# Nanobody variants against a DUF1636 domain-containing protein

The target is a DUF1636 domain-containing protein from Alphaproteobacteria.

Target sequence: MAGRVAVCIGCEGGTALADALGTKMEVERAHCMNACARPVCLSVREEGKAAYLFGDVDPSLAGEVEVFLGLYDAAKKGIITDARALERLRFKLIGRIPA

Starting nanobody binder, numbered sequentially along the chain: QVQLVESGGGLVQAGGSLRLSCAASGRTDSISYVGWFRQAPGKERDIVAAIVISPDYTYYADSVKGRFTISRDNAKNTVYLQMNSLKPEDTAVYYCNARFLDSETRRRETSWGQGTQVTVSS

The predicted pose of the binder on its target:
Amino acid sequence: MAGRVAVCIGCEGGTALADALGTKMEVERAHCMNACARPVCLSVREEGKAAYLFGDVDPSLAGEVEVFLGLYDAAKKGIITDARALERLRFKLIGRIPA
Amino acid sequence: QVQLVESGGGLVQAGGSLRLSCAASGRTDSISYVGWFRQAPGKERDIVAAIVISPDYTYYADSVKGRFTISRDNAKNTVYLQMNSLKPEDTAVYYCNARFLDSETRRRETSWGQGTQVTVSS
């Protein structure tokens, strides 16, 4: 089962990003006050894998997000060891939470 | 659902070329991403290249930039990996992976091919 993608809609721009991604994938609409300093926030999580939190995500990064999801889904523990594969998205990483 | 079949692998001398194909069947209009991965014996499966359908976006691992090209033919539901200037280090089983959206549940789903062997002799 592919991991869950969530977008924070508690910050300006979150609903627009969630709508844009939602045309291509299931998107959970979440509220995250701690990440509002870097809108828009996107998280990816799956049981048994690390969880990732990104900020400053806008629709121009959709390609990088899709590649990240491909890497995440392929990684047994959800760990992406070479951040260069994320291209511009690597600069948007707020944190990784261990499984 | 989406089924994937890789083809085009084989044995080639260093400096040679191969073109891999990833033919998709089933609900192919919902595919949003196709990635090529490779796995050498005793190693994890690593991304080689990827193509995102919309927006148009391609990614290449540093080890293959300038040598490999990913492309797609929508009429044939096929994604290609053109591999030029092959090196022994490129020896691996190559897998294609597709992400698609289940139209009813709207959940992100993935499918993998069975793999095709590429062997580069020095």

All structures and effects on binding here come from computation, not experiment.

## CDR3 and the contacts with the target helix

The first variant is R106→G, in the binder's CDR3, where the arginine only grazes target E26. Here the mutation keeps predicted binding steady. Glycine stays just as marginal, and although a few contacts shift elsewhere, the long side chain seems dispensable. The starting design remains the parent.

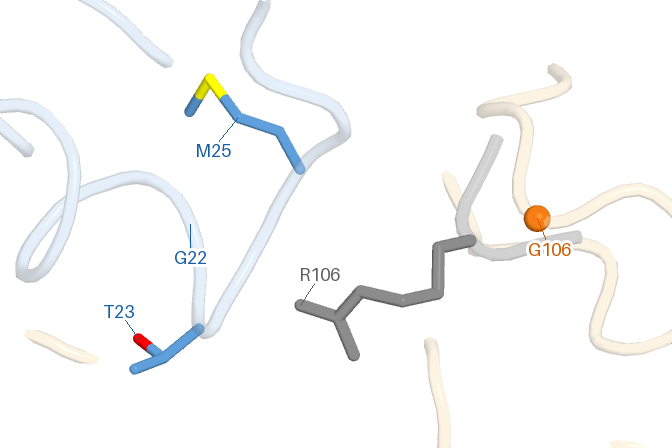
R106→G near target G22, T23 and M25, with the old side chain in gray, the new one in orange and target residues in blue. Here and below, any dashes link polar atoms that lie close in one sampled model; the description keeps to bonds found in a majority of the models.

R106→K replaces the same lightly engaged arginine with another positive residue. If you make this mutation, modelled binding stays put. Lysine also just brushes target E26, so there is probably little interaction to gain or lose.

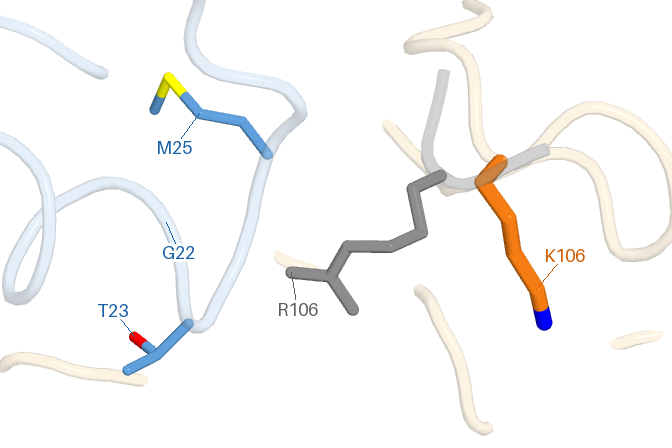
R106→K with target G22, T23 and M25.

Y33→E changes a CDR1 tyrosine that rests against target helix residues V67 and G70. Put simply, the binder is predicted to stick far less tightly. No reliable pose emerges, so the new contacts are unknown. Glycine leaves a flat spot on a helix that an aromatic ring can cover, and a carboxylate is probably a poor substitute.

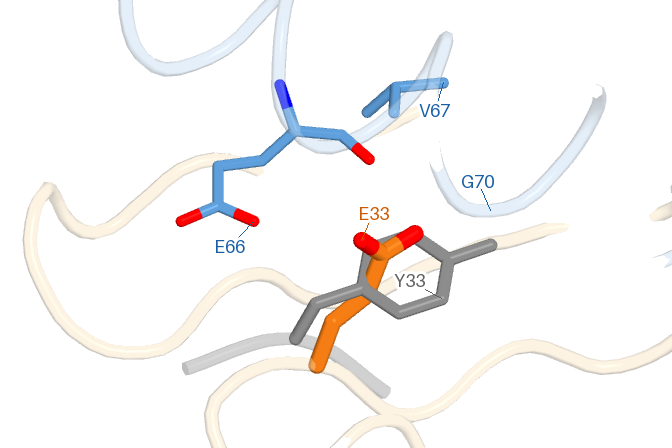
Y33→E with target E66, V67 and G70.

In CDR2, V52→N replaces a valine lying against target E66. This variant is a much weaker predicted binder than the parent. Its placement is uncertain too, but a plausible explanation is that the site needs a compact nonpolar group, and an amide there loses water without finding a good partner.

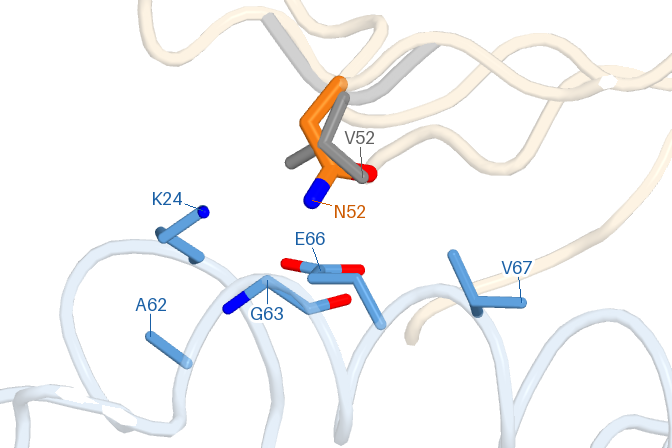
V52→N laid onto the parent's pose, with target K24, A62, G63, E66 and V67.

S54→A removes the hydroxyl from a CDR2 residue whose backbone hydrogen-bonds to target K24. Taken alone, this variant may well bind as tightly as the parent, going by the model. Alanine keeps the bond, as you would expect when the main chain makes it.

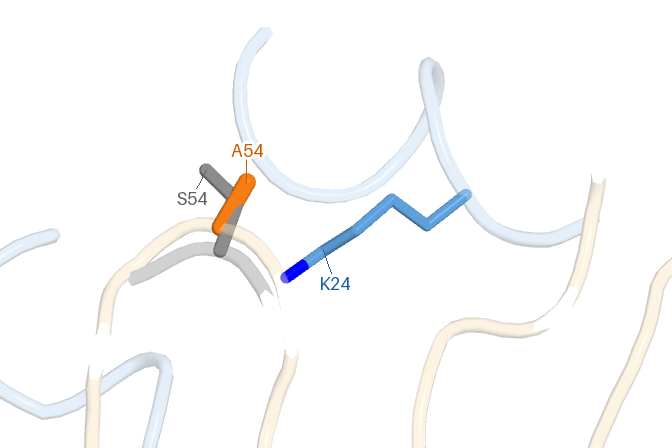
S54→A beside target K24.

## The target's N-terminus and the patch around K24

R108→I changes a CDR3 arginine that touches target A2, hydrogen-bonds to the backbone of G3 and forms a salt bridge with D73. Here the mutation leaves predicted binding about level. Isoleucine sits against target A2 and M25, while binder R99 picks up the D73 salt bridge, which may offset the loss.

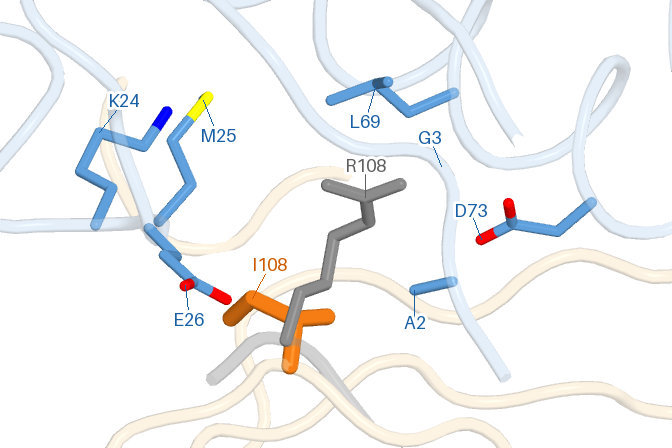
R108→I with target A2, G3, M25 and D73.

R108→N gives up the same arginine, with its links to target A2, G3 and D73, for a short amide. If you make this mutation, predicted binding goes up, and the variant becomes the parent. N108 forms a backbone-to-backbone hydrogen bond with target A2, and both touches E26 and hydrogen-bonds to its backbone. Binder R99 again takes over D73 and binder S32 bonds to target E66, but both shifts also occur with isoleucine. That suggests the advantage lies in the new bonds to the target's main chain.

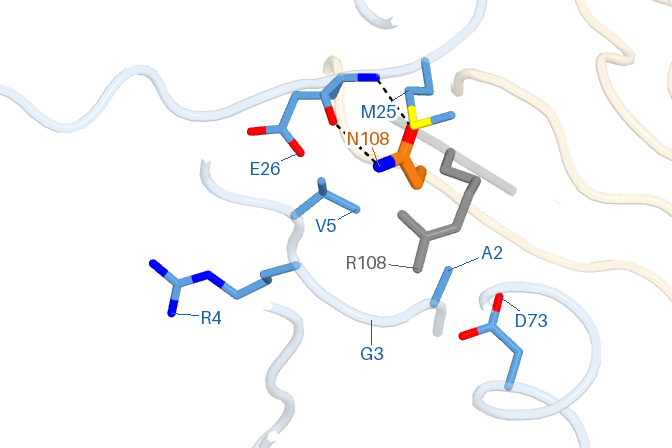
R108→N with target A2, G3, M25, E26 and D73.

S32→Y/Y59→G alters two loops. In CDR1, S32 touches target K24 and hydrogen-bonds to E66, while Y59 in CDR2 covers target V67, A85 and E87. Put simply, the pair is expected to stick just about as before. Y32 lies against target K24 and M25 without the E66 bond, G59 makes no lasting contact, and binder R99 loses its E66 salt bridge. Meanwhile, the backbones of binder I53 and S54 gain bonds to target K24. Gains and losses may cancel, but the two mutations cannot be separated.

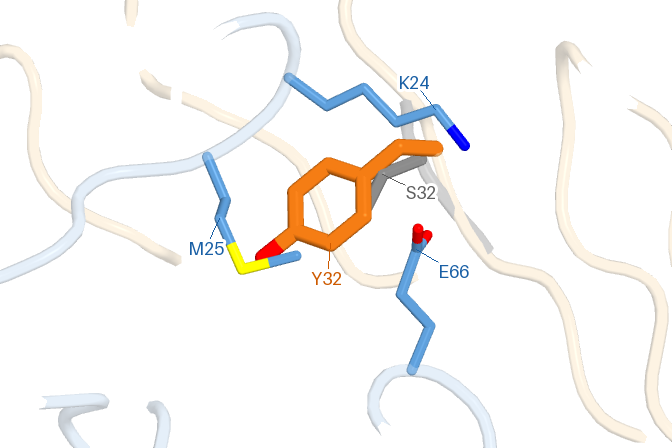
The S32→Y mutation with target K24, M25 and E66.

S32→N lengthens that serine, which contacts target K24 and E66, while keeping it polar. This variant is a stronger predicted binder than the parent and replaces it, so S32→N joins R108→N. Asparagine makes the same contacts, with binder P55 now reaching target G63 and binder T110 leaving A2. The amide may offer better hydrogen-bond geometry, though the contacts alone do not explain the gain.

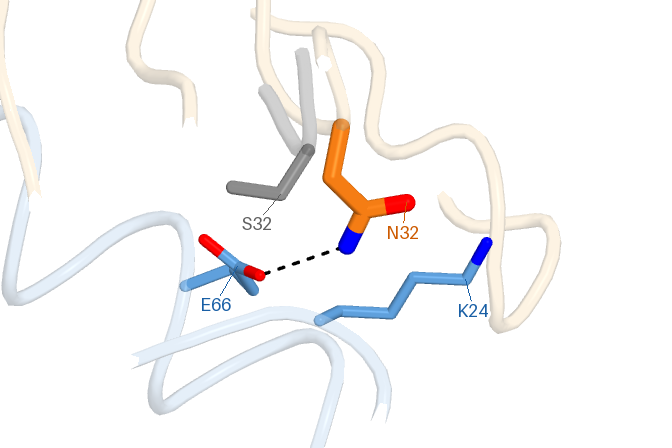
S32→N with target K24 and E66.

## CDR2 around target V67

Y59→W enlarges the ring that lies across target V67, A85 and E87. Taken alone, it may well match the parent in predicted binding. Tryptophan keeps A85 and E87, leaves V67 and hydrogen-bonds to E87, while binder Y57 loses its own bond to that glutamate. This looks like an even trade.

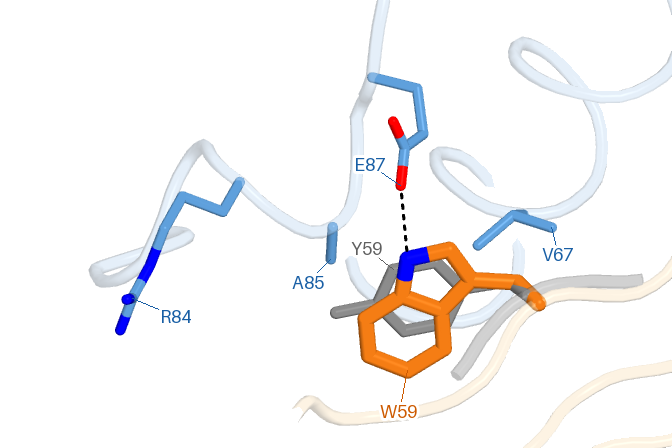
Y59→W with target V67, R84, A85 and E87.

A50→S adds a hydroxyl to a CDR2 residue at the edge of contact with target V67. Here the mutation holds computed binding steady. Serine is no more engaged than alanine, and its hydroxyl apparently finds no partner on this nonpolar side chain.

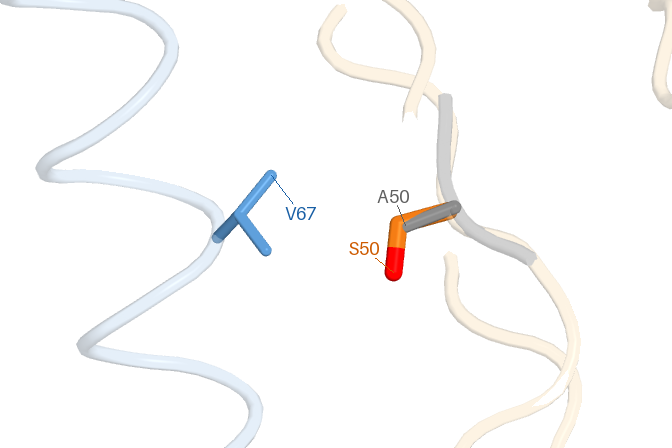
A50→S beside target V67.

## Charged residues in CDR3

R99→W/R107→Y turns two CDR3 arginines into aromatics. R99 forms salt bridges with target E66 and D73 and leans on L69, while R107 sits near the like charge of target R4. If you make both mutations, predicted binding drops sharply, and the model cannot place the binder with confidence. Tryptophan cannot replace two salt bridges, which makes R99→W the natural suspect, but neither mutation is tested alone.

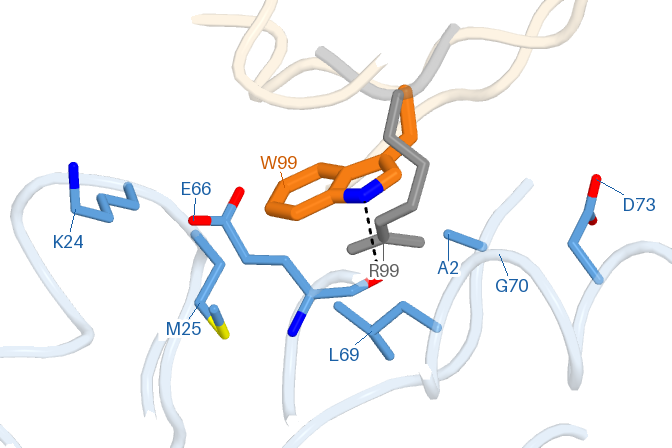
The R99→W mutation with target E66, L69, G70 and D73.

R106→V/R107→E replaces the arginine skimming target E26 and reverses the charge next to target R4. Put simply, this binder is modelled as sticking far less tightly, again without a trustworthy pose. A glutamate facing R4 sounds attractive, but target E26 and E28 are also nearby and could repel it. Alternatively, the branched valine could distort the loop.

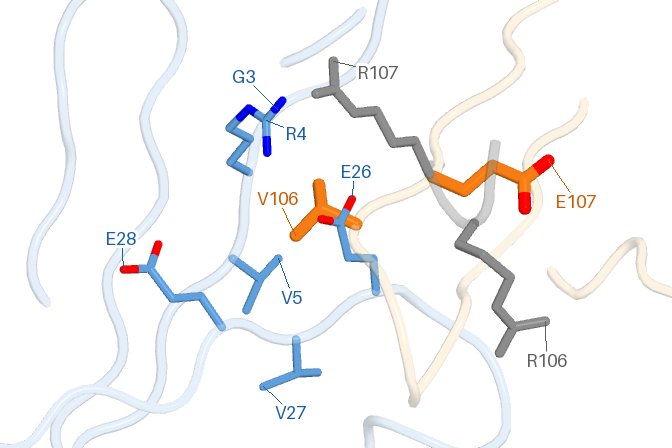
R106→V/R107→E laid onto the parent's pose, with target R4, E26 and E28.

## CDR1 and CDR2 on either side of the helix contact

N32→L puts a similarly sized nonpolar residue in place of the amide that touches target K24 and bonds to E66. The variant is a weaker predicted binder than the parent. Leucine contacts target K24 and M25 but cannot hydrogen-bond to E66, which probably contributes. Tyrosine also lacks that bond in the earlier neutral pair, though there other new contacts may compensate.

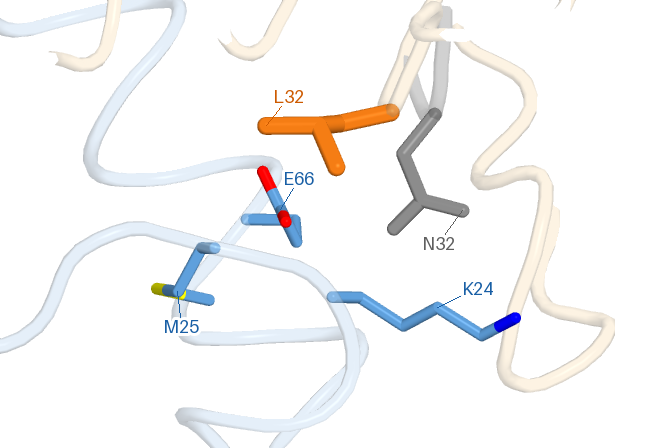
N32→L with target K24, M25 and E66.

Y57→H/R107→N changes a CDR2 tyrosine that covers target G63, E64 and V67 and bonds to E87, along with the arginine near target R4. Taken together, these may well leave predicted binding where it is. Histidine keeps all but the V67 contact, so a smaller polar ring seems adequate. N107 has no persistent contact, and removing the like charge brings no evident benefit in this pair.

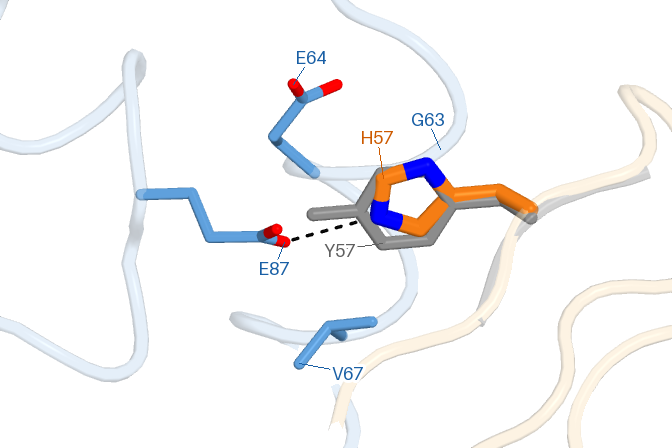
The Y57→H mutation with target G63, E64, V67 and E87.

## The edges of the interface

E109→K reverses the charge of a CDR3 residue that lightly brushes target M1 and A2. Here the mutation keeps modelled binding steady. Lysine only skims A2, probably too loosely for its charge to matter.

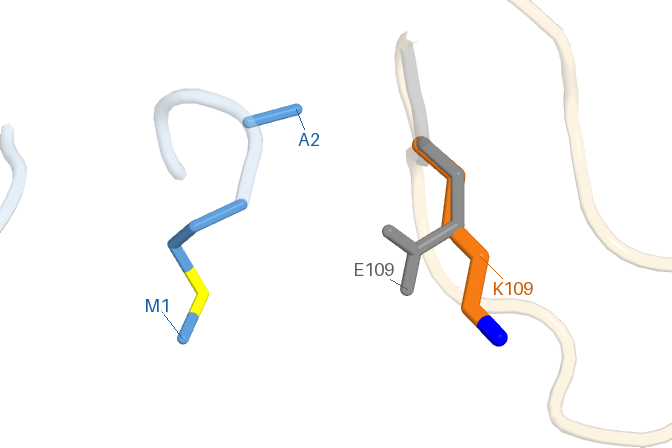
E109→K with target M1 and A2.

Y59→F removes the hydroxyl from the ring over target V67, A85 and E87. If you make this mutation, expected binding stays put. Phenylalanine keeps all three contacts, so the hydroxyl appears unnecessary.

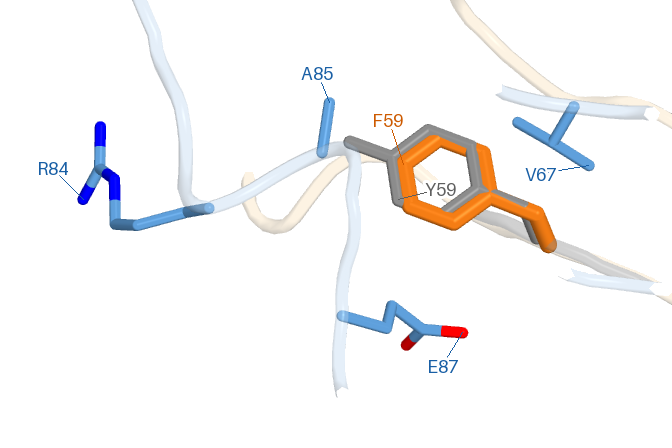
Y59→F with target V67, R84, A85 and E87.

L101→P/E109→K changes a CDR3 leucine resting on target E26, together with the glutamate near target M1 and A2. Put simply, the pair is predicted to stick more tightly, and it becomes the parent. P101 spans target K24, M25 and E26, and K109 touches M1. Binder R107 also gains contacts with target M1 and R4 and a hydrogen bond to the backbone of A2. Since E109→K alone is neutral on the same parent, proline probably drives the gain, by itself or together with the lysine. Its ring restricts the backbone and may hold CDR3 in a shape that fits.

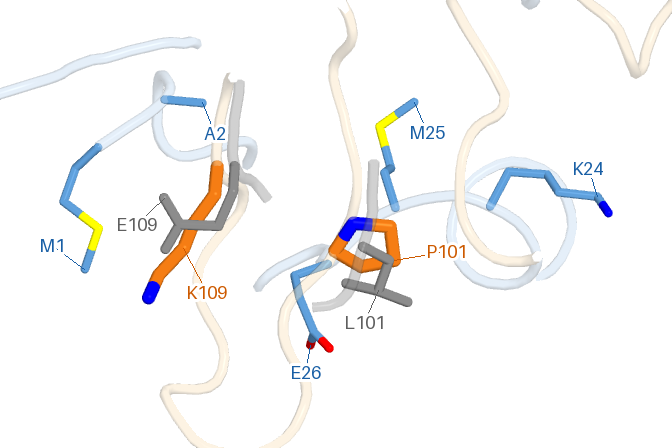
L101→P/E109→K with target M1, A2, K24, M25 and E26.

S54→K/R106→G changes two residues that, in this parent, only graze target K24 and E26 respectively. The variant is a weaker predicted binder than the parent. K54 now lies against target K24, G106 stays peripheral, and binder P101 loses its contacts with target K24, M25 and E26. R106→G is neutral in the starting design, so suspicion falls on the two adjacent lysines repelling each other, although glycine could also loosen the proline-containing loop.

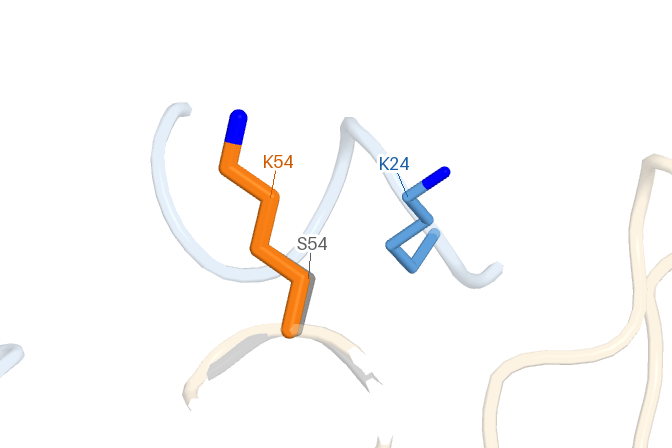
The S54→K mutation beside target K24.

## What this target wants from a binder

The best design carries S32→N/L101→P/R108→N/E109→K. It has a confidently modelled interface and is predicted to bind far better than the start.

Best binder sequence: QVQLVESGGGLVQAGGSLRLSCAASGRTDSINYVGWFRQAPGKERDIVAAIVISPDYTYYADSVKGRFTISRDNAKNTVYLQMNSLKPEDTAVYYCNARFPDSETRRNKTSWGQGTQVTVSS

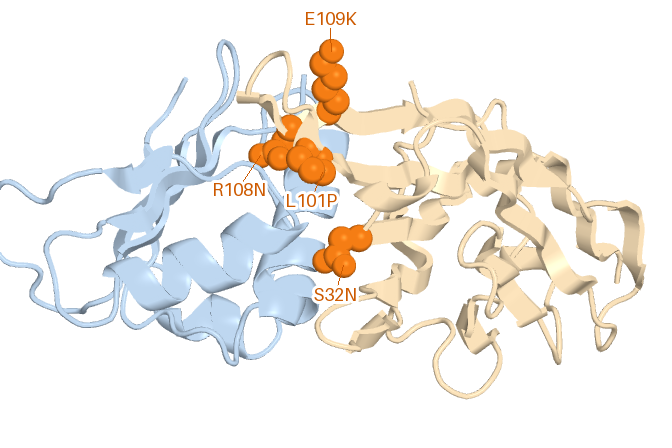
The whole final complex, with the target in pale blue, the binder in pale orange and side chains that differ from the start as orange spheres.

Along the target helix, the predictions favor an aromatic at binder position 33 over target V67 and G70, a compact nonpolar residue at 52, and a small hydrogen-bonding residue at 32 facing target E66, with asparagine the best of those tried. Binder R99 bridges target E66 and D73 and looks worth keeping. Framework residues also contribute contacts, though none is tested: F37 and W112 meet target A74, I47 meets L71, and D62 pairs with R84.

Around the target's N-terminus and K24 to E26, they favor asparagine at binder 108 for bonding to the target's backbone, and proline at 101, tested only alongside K109. There is more freedom at binder 59, where other aromatics serve equally well, and in the substitutions A50→S, S54→A and R106→K.

The predictions argue against a charge at binder 33, a polar amide at 52 and leucine at 32. Less certainly, because the evidence comes from paired mutations, they also discourage replacing R99 with an aromatic, putting an acid at 107 or placing a lysine at 54 next to target K24.